# Shaping a nanobody against a DsrE family protein

A cysteine marks this site, lying at the end of a strand just before a glycine and a run of hydrophobic helical residues. It belongs to our target, a DsrE family protein from Leptospirillum, and the binder is a nanobody of 114 residues. Every structure and binding verdict here comes from computation, not from experiment.

Target sequence: MACTTFSCGRAEHEPKKLVPRVLFMKTGILLSTHPEKGDARLVRSLVEEALKREDKVYLYLLDDATLYLRESWPNDLVDRGVHVYSCAYGAQNRKIYDSGKTTFCGLVVLTQLMEGCDRFVSFN

Starting nanobody: QVQLQESGGGLVQAGGSLRLSCAASGSIDSDDAVGWYRQAPGKQREFVAISLFGFTDYAGSVKGRFTISRDNAKNTVYLQMNSLEPEDTAVYYCNVSKNGRQYWGQGTQVTVSA

Structure prediction before any mutation:
Amino acid sequence: MACTTFSCGRAEHEPKKLVPRVLFMKTGILLSTHPEKGDARLVRSLVEEALKREDKVYLYLLDDATLYLRESWPNDLVDRGVHVYSCAYGAQNRKIYDSGKTTFCGLVVLTQLMEGCDRFVSFN
Amino acid sequence: QVQLQESGGGLVQAGGSLRLSCAASGSIDSDDAVGWYRQAPGKQREFVAISLFGFTDYAGSVKGRFTISRDNAKNTVYLQMNSLEPEDTAVYYCNVSKNGRQYWGQGTQVTVSA
């Protein structure tokens, strides 16, 4: 329906083109389960699929999943462009004070990810 | 790469106020997380405040006293600190999380005297 070529008119003299911004999908993932439950494998697979689609990917580590900060894979995801957030309170309660490459924050960030992402999946 | 420069730190008496600024060398979008963290001598760095998607979040110890704000047109992040207490004494670091990667400033010293 919307015609971008229509805005160009019939003369092809343009000093700059107004290219429509490509909207990348935002995929958010909440992981709150203990590492022994093994949900990390499913989360990492979901992240791989979202990265293949060129989504902006957000992962939030809550409660027992803050224990994953002791492992390398959350940092590896940050290196690949995933936005990884960790609950500061949950980590502190588990004596984890170094977020590594992840970003410590509070629960307001989680609620905003749930509202702002186009897809949101939780592992509870 | 984003380079960050904090300013506005200094010495202040308890009950006073300070406003920290953090200038970024690149653009900051609403999808970028911007935040403040602090580290007192001999302690671990701790979360203070973050802004993302136009919303803000705070550590419990500073809620109600500190306000994070951002001016995306100026690529600048602020931390307004009111009702300062000696336990707020720390080096304050600005952080921007852009495209999944974190960038840190060098820090600015805040000292609150009794």
């Amino acid at each position: 329906m919307a015609c971008t070529t229509f805005s160009c008119g019939r003369a092809e003299h343009e000093p700059k083109k107004l290219v429509p911004r490509v909207l990348f999908m935002k995929t958010g993932i909440l992981l709150s389960t203990h590492p022994e439950k093994g949900d990390a494998r499913l989360v990492r697979s979901l992240v791989e699929e979202a990265l293949k689609r060129e989504d902006k990917v957000y992962l939030y580590l809550l409660d027992d999943a803050t224990l994953y900060l002791r492992e390398s894979w959350p940092n590896d995801l940050v290196d690949r462009g995933v936005h990884v957030y960790s609950c500061a309170y949950g980590a502190q309660n588990r004596k984890i004070y170094d977020s590594g490459k992840t970003t410590f924050c509070g629960l307001v960030v989680l609620t905003q990810l749930m509202e702002g992402c186009d897809r949101f999946v939780s592992f509870n | 790469q984003v380079q960050l420069q904090e300013s506005g730190g200094g010495l202040v008496q308890a009950g006073g106020s300070l406003r920290l600024s953090c200038a970024a060398s690149g653009s900051i979008d609403s999808d970028d997380a911007v935040g403040w963290y602090r580290q007192a001598p001999g302690k671990q760095r701790e979360f203070v405040a973050i802004s993302l998607f136009g919303f803000t979040d705070y550590a419990g110890s500073v809620k109600g006293r500190f306000t994070i704000s951002r001016d995306n047109a100026k690529n600048t992040v602020y931390l307004q600190m009111n009702s300062l207490e000696p336990e707020d004494t720390a080096v304050y670091y600005c952080n921007v999380s852009k495209n999944g990667r974190q960038y840190w400033g060098q820090g600015t010293q805040v000292t609150v005297s009794a």

Numbering is sequential along each chain, with no antibody scheme applied, and mutations always refer to the binder.

At the start, the binder's framework residue Phe47 and CDR2 residue Ile50 rest on that cysteine, target Cys105. Also in CDR2, Asp57 hydrogen-bonds to the target backbone just beyond it, while Phe53 and Phe55 lie against the helix. CDR3 reaches target Asp79 and the stretch from Lys101 to Thr103, and Asp31 in CDR1 pairs with target lysines. Each round mutates the running best and is compared with it.

## Round 1: L52Y/F55W/D57I

The predicted binding outlook for L52Y/F55W/D57I is strongly negative. No reliable pose emerges, so the starting design stays. In that design, CDR2 residues Leu52 and Phe55 rest on target Tyr85 and Gln112, and Asp57 bonds to the backbone of target Gly106, Leu107 and Val108. Isoleucine's side chain cannot make such bonds, though the larger aromatics may share the blame.

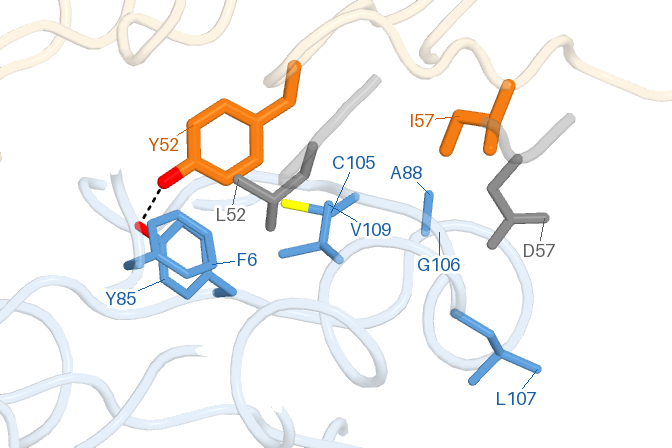
D57I and L52Y near target Tyr85, Gly106 and Leu107, with old side chains in gray, new ones in orange and target residues in blue. The close-ups each come from a single predicted structure, whose polar contacts are dashed; the text follows the consensus of the predictions, so the two can differ.

## Round 2: T56E/S97E

Here we model T56E/S97E, and it appears to enhance binding. Position 56 only grazes target Val108, before and after. In CDR3, Ser97 merely brushes target Thr103, whereas Glu97 hydrogen-bonds to target His83 and Tyr85 and lies against the histidine. Its longer reach and hydrogen-bond-accepting carboxylate are the likelier source of the gain. Both mutations are carried forward.

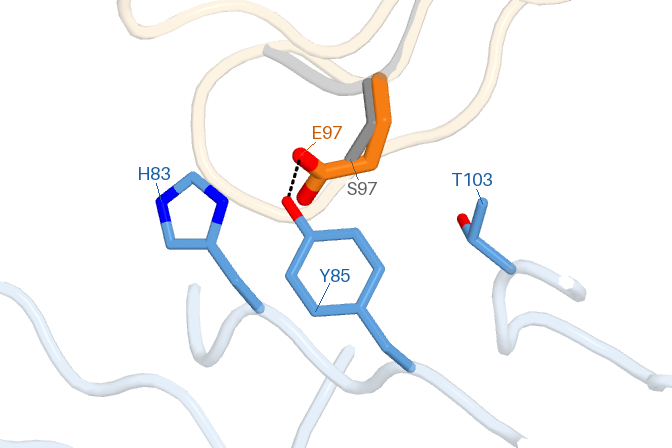
S97E beside target His83, Tyr85 and Thr103.

## Round 3: L52A/F55T/Q102N

By the calculation, L52A/F55T/Q102N appears to boost binding, and it becomes the running best. Ala52 gives up leucine's contact with target Tyr85, but binder Phe53 now reaches Tyr85 and Val109. Thr55 keeps target Gln112 and adds Val108. Asn102 retains the bond to the backbone of target Lys101, exchanging the Thr102 backbone for Thr103. Smaller side chains may let CDR2 settle closer, but no mutation is tested alone.

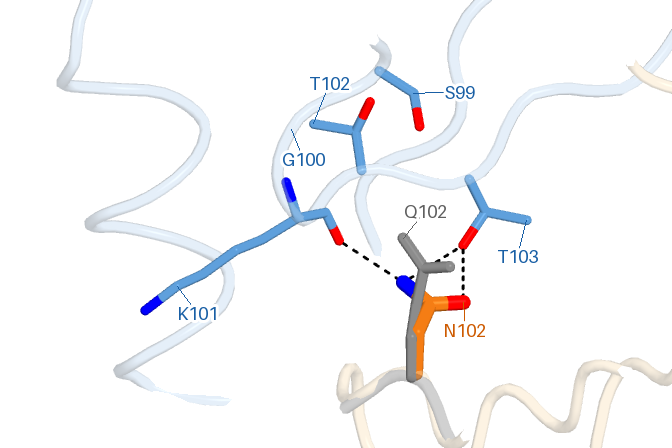
Q102N beside target Lys101, Thr102 and Thr103.

## Round 4: A33V/D57W

A33V/D57W leaves the predicted hold on the target far looser than that of the running best. The variant has no dependable placement and is dropped. Ala33 in CDR1 only skims target Tyr85, so it has little contact to lose. Tryptophan at 57 removes the carboxylate that binds the target backbone and adds a bulky ring, making it the stronger suspect.

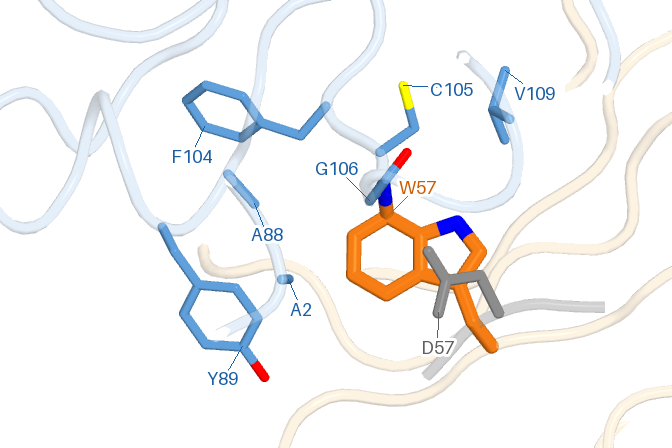
D57W near target Cys105, Gly106 and Val109.

## Round 5: F53I/G100A

The binder is changed by F53I/G100A, and the model expects stronger binding. Ile53 loses target Tyr85 but keeps Tyr58, Val109, Gln112 and Leu113, so this largely hydrophobic patch does not require a ring. In CDR3, Ala100 settles against target Gly81 and His83, which glycine scarcely reaches. Binder Asp57 also gains a bond to the Val109 backbone. Either mutation could contribute, and both are kept.

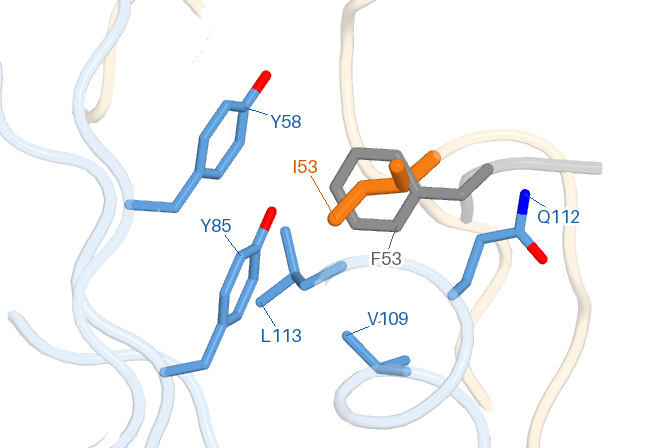
F53I among target Tyr58, Tyr85, Val109, Gln112 and Leu113.

## Round 6: I53L/E97H

Per the model, I53L/E97H probably lowers affinity. Leu53, branched farther from its backbone than isoleucine, loses target Val109. His97 bonds to target Thr103 but gives up glutamate's contacts with His83 and Tyr85, and binder Ala100 slips off His83 too. The new bond seems a poor exchange for these losses, and the running best stands.

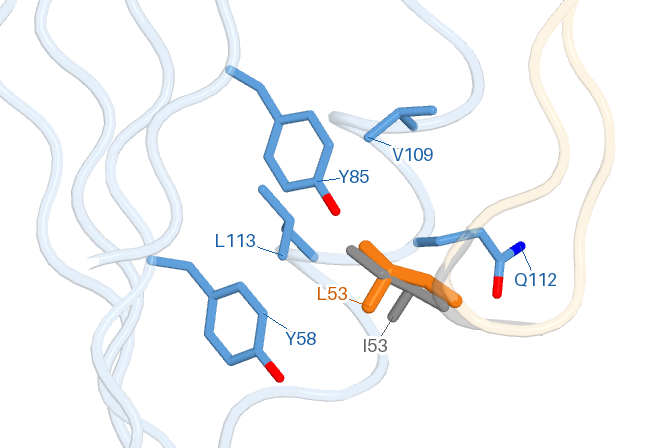
I53L with target Tyr58, Val109, Gln112 and Leu113.

## Round 7: I50R/E56M

For I50R/E56M, the computed outlook is sharply negative, and no credible complex results. Ile50 gives target Cys105 a nonpolar partner, while Glu56 hardly meets target Val108. Putting a long, charged arginine against the cysteine is the more plausible problem, though methionine cannot be cleared. Neither is retained.

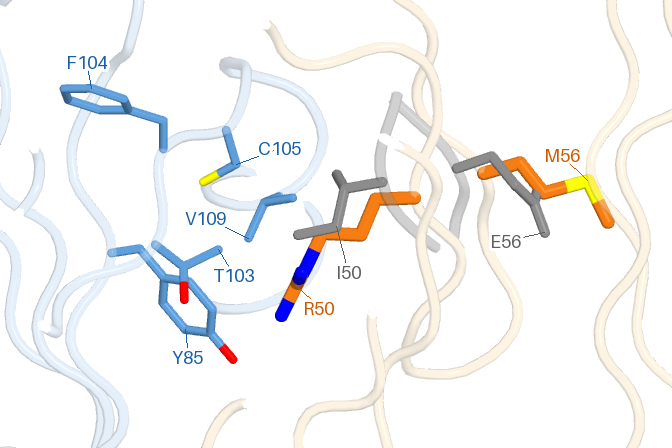
I50R and E56M near target Phe104, Cys105 and Val109.

## Round 8: D57Y/R101Q

Modelling D57Y/R101Q suggests severely impaired binding, with no trustworthy pose, so the pair is discarded. Tyrosine removes the carboxylate facing the target backbone from Gly106 to Val109. Glutamine removes the charge behind Arg101's salt bridge to target Asp79. It would also ease any repulsion from nearby target Lys101, but that evidently does not compensate.

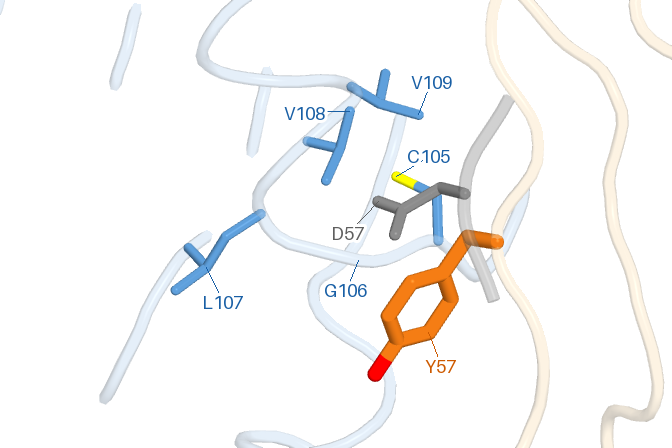
D57Y beside the target stretch from Cys105 to Val109.

## Round 9: A100Q/N102L

In the prediction, A100Q/N102L badly compromises binding and is set aside. Gln100 keeps target Gly81 but loses His83, and Leu102 cannot replace asparagine's bonds to target Lys101 and Thr103. Binder Glu97 trades His83 for Thr103, and even Ile53 in CDR2 loses target Tyr58. A poorer CDR3 fit appears to spread across the interface.

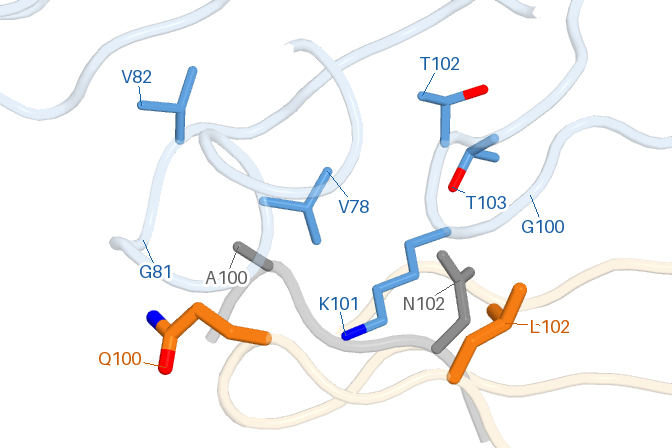
A100Q and N102L near target Gly81, Lys101 and Thr103.

## Round 10: N99Y/R101L

With N99Y/R101L, the modelled grip is much looser, and the binder docks differently. Asn99 lightly touches target His83, whereas Tyr99 lies on Tyr85, Val109 and Gln112. Leu101, unable to pair with target Asp79, sits by Gln112, Glu115 and Gly116. CDR3 has moved onto surface that CDR2 otherwise covers, so these contacts replace the old arrangement instead of adding to it. The running best remains.

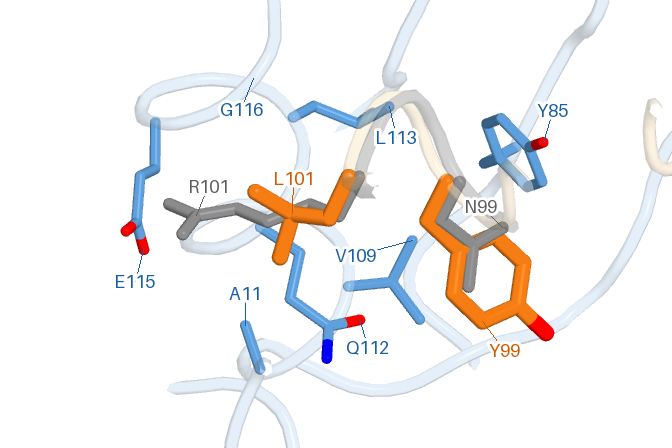
R101L and N99Y near target Tyr85, Val109, Gln112 and Glu115, with the old binder laid onto the new pose.

## Round 11: E56L/A100M/N102E

The binder takes on E56L/A100M/N102E, and what follows is a steep predicted loss. Met100 needs far more room than alanine beside target Gly81 and His83. Glu102, unlike asparagine, has no side-chain hydrogen to donate to the target backbone, while Leu56 alters only a marginal contact. Without a believable pose these explanations remain guesses, and nothing is kept.

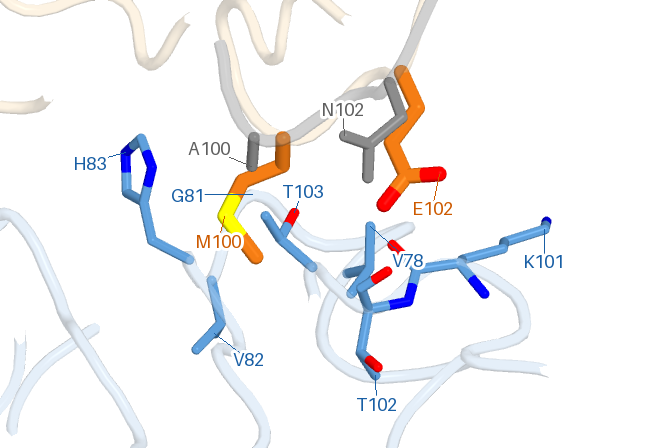
A100M and N102E near target Gly81, His83, Lys101 and Thr103, with the variant laid onto the earlier design's pose.

## Round 12: D31R/A52P/R101V

According to the model, D31R/A52P/R101V probably reduces affinity greatly. The salt bridges from Asp31 to target Lys56 and from Arg101 to target Asp79 both disappear. In a different pose, Arg31 bonds to target Thr103, Val101 meets Gln112, and Pro52 has no stable partner. Those charge pairs may help orient the binder, although proline could also distort CDR2. The variant is dropped.

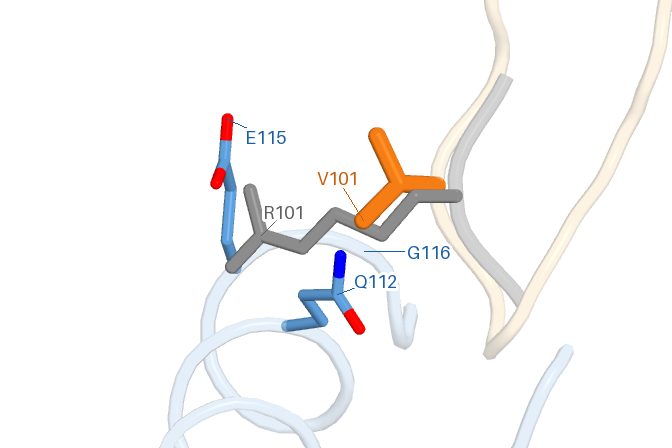
R101V near target Gln112, Glu115 and Gly116, with the old binder laid onto the new pose.

## Round 13: T55S/D57S

The expected outlook for T55S/D57S is strongly negative, so the running best is unchanged. Without threonine's methyl group, Ser55 loses target Val108 and Val109 and only brushes Gln112. Ser57 makes none of aspartate's backbone bonds. Since even a small polar replacement loses them, the trouble at 57 is probably more than bulk: the carboxylate itself seems to matter.

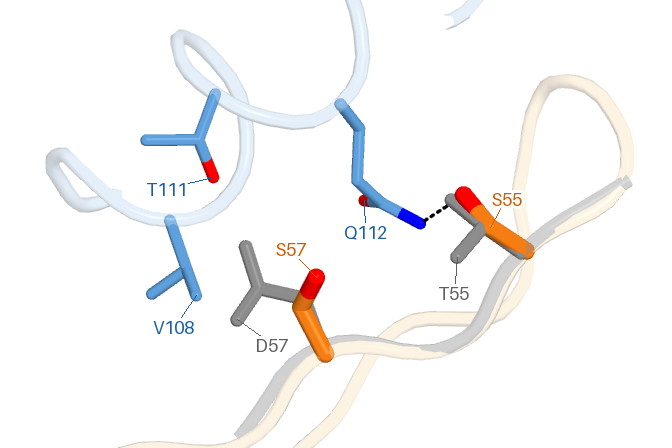
D57S and T55S near target Val108, Thr111 and Gln112, with the old binder laid onto the new pose.

## Round 14: T55D/A59D/A100G

When T55D/A59D/A100G is modelled, binding appears heavily impaired. Asp55 gains a hydrogen bond to target Gln112 but loses Val109, and position 59 has no lasting contact either way. Gly100 gives up alanine's fit against target Gly81 and His83. Binder Tyr37 also loses its packing against target Phe104, and Asp57 its bond to Val109. Crowding negative charges around Asp57 may contribute, and the set is rejected.

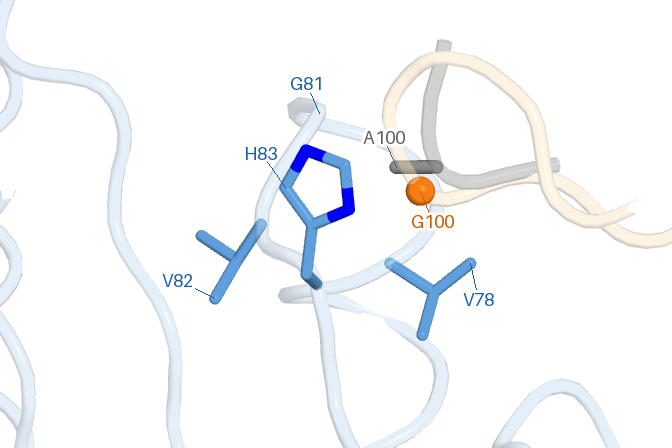
A100G beside target Val78, Gly81, Val82 and His83.

## Round 15: A100Y/N102S

As computed, A100Y/N102S appears to weaken binding greatly and is not kept. Tyr100 touches target Gly81 but not His83, and the shorter Ser102 finds no steady partner. Binder Glu97 loses its bonds to target His83 and Tyr85, while Asp57 gains some packing against Val109. As in round 9, changing 100 and 102 together disturbs Glu97, suggesting that these CDR3 residues fit as a unit.

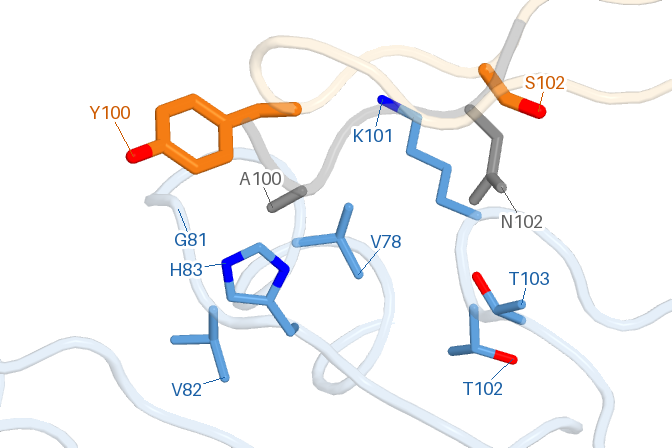
A100Y and N102S near target Gly81, His83, Lys101 and Thr103.

## Round 16: E56P/A100G

E56P/A100G leaves the predicted hold looser than the running best's, and it is dropped. Pro56 still only grazes target Val108, but neighbouring Thr55 loses Val108 and Gln112, perhaps because proline constrains the loop. Gly100 again sits loosely, and binder Glu97 loses its bond to target Tyr85. Extra packing between Asp57 and target Val109 does not make up the difference.

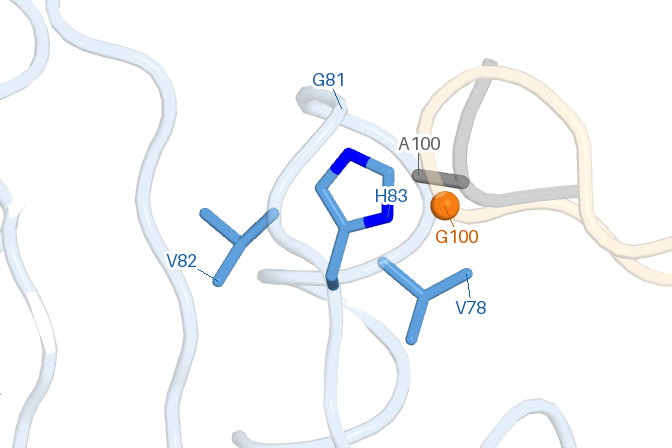
A100G with target Val78, Gly81, Val82 and His83.

## What this target wants

The overall best is the round 5 design, carrying L52A/F53I/F55T/T56E/S97E/G100A/Q102N. Its interface is modelled with confidence, and it is predicted to bind far better than the start.

Final nanobody: QVQLQESGGGLVQAGGSLRLSCAASGSIDSDDAVGWYRQAPGKQREFVAISAIGTEDYAGSVKGRFTISRDNAKNTVYLQMNSLEPEDTAVYYCNVEKNARNYWGQGTQVTVSA

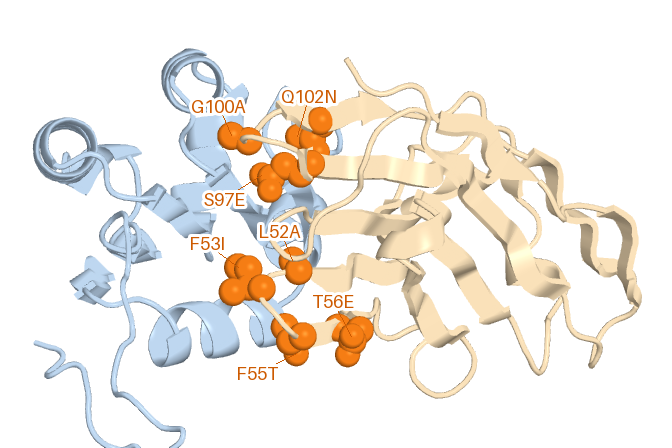
The whole final complex, with the target in pale blue, the binder in pale orange and side chains that differ from the start as orange spheres.

In CDR2, the predictions favor aspartate at 57, facing the target backbone from Gly106 to Val109. Every variant replacing it fares far worse, though each carries other mutations too. Around it they favor modest side chains: Ile50 on target Cys105, a small Ala52, and the beta-branched Ile53 and Thr55 against the helix. Glu56 makes little contact. The framework residues Tyr37, Gln44 and Phe47 cover target Phe104, Tyr97, Ala88 and Cys105, but their importance is untested.

In CDR3, they favor Glu97 for target His83 and Tyr85, Ala100 against Gly81 and His83, and an amide at 102 for the Lys101 backbone and Thr103. They also favor keeping binder Arg101 opposite target Asp79 and, in CDR1, Asp31 opposite target Lys56.

With the caution that mutations always come in groups, the predictions argue against losing those charges, placing charge at 50, adding acids at 55 and 59, putting bulk at 100, or introducing proline into CDR2.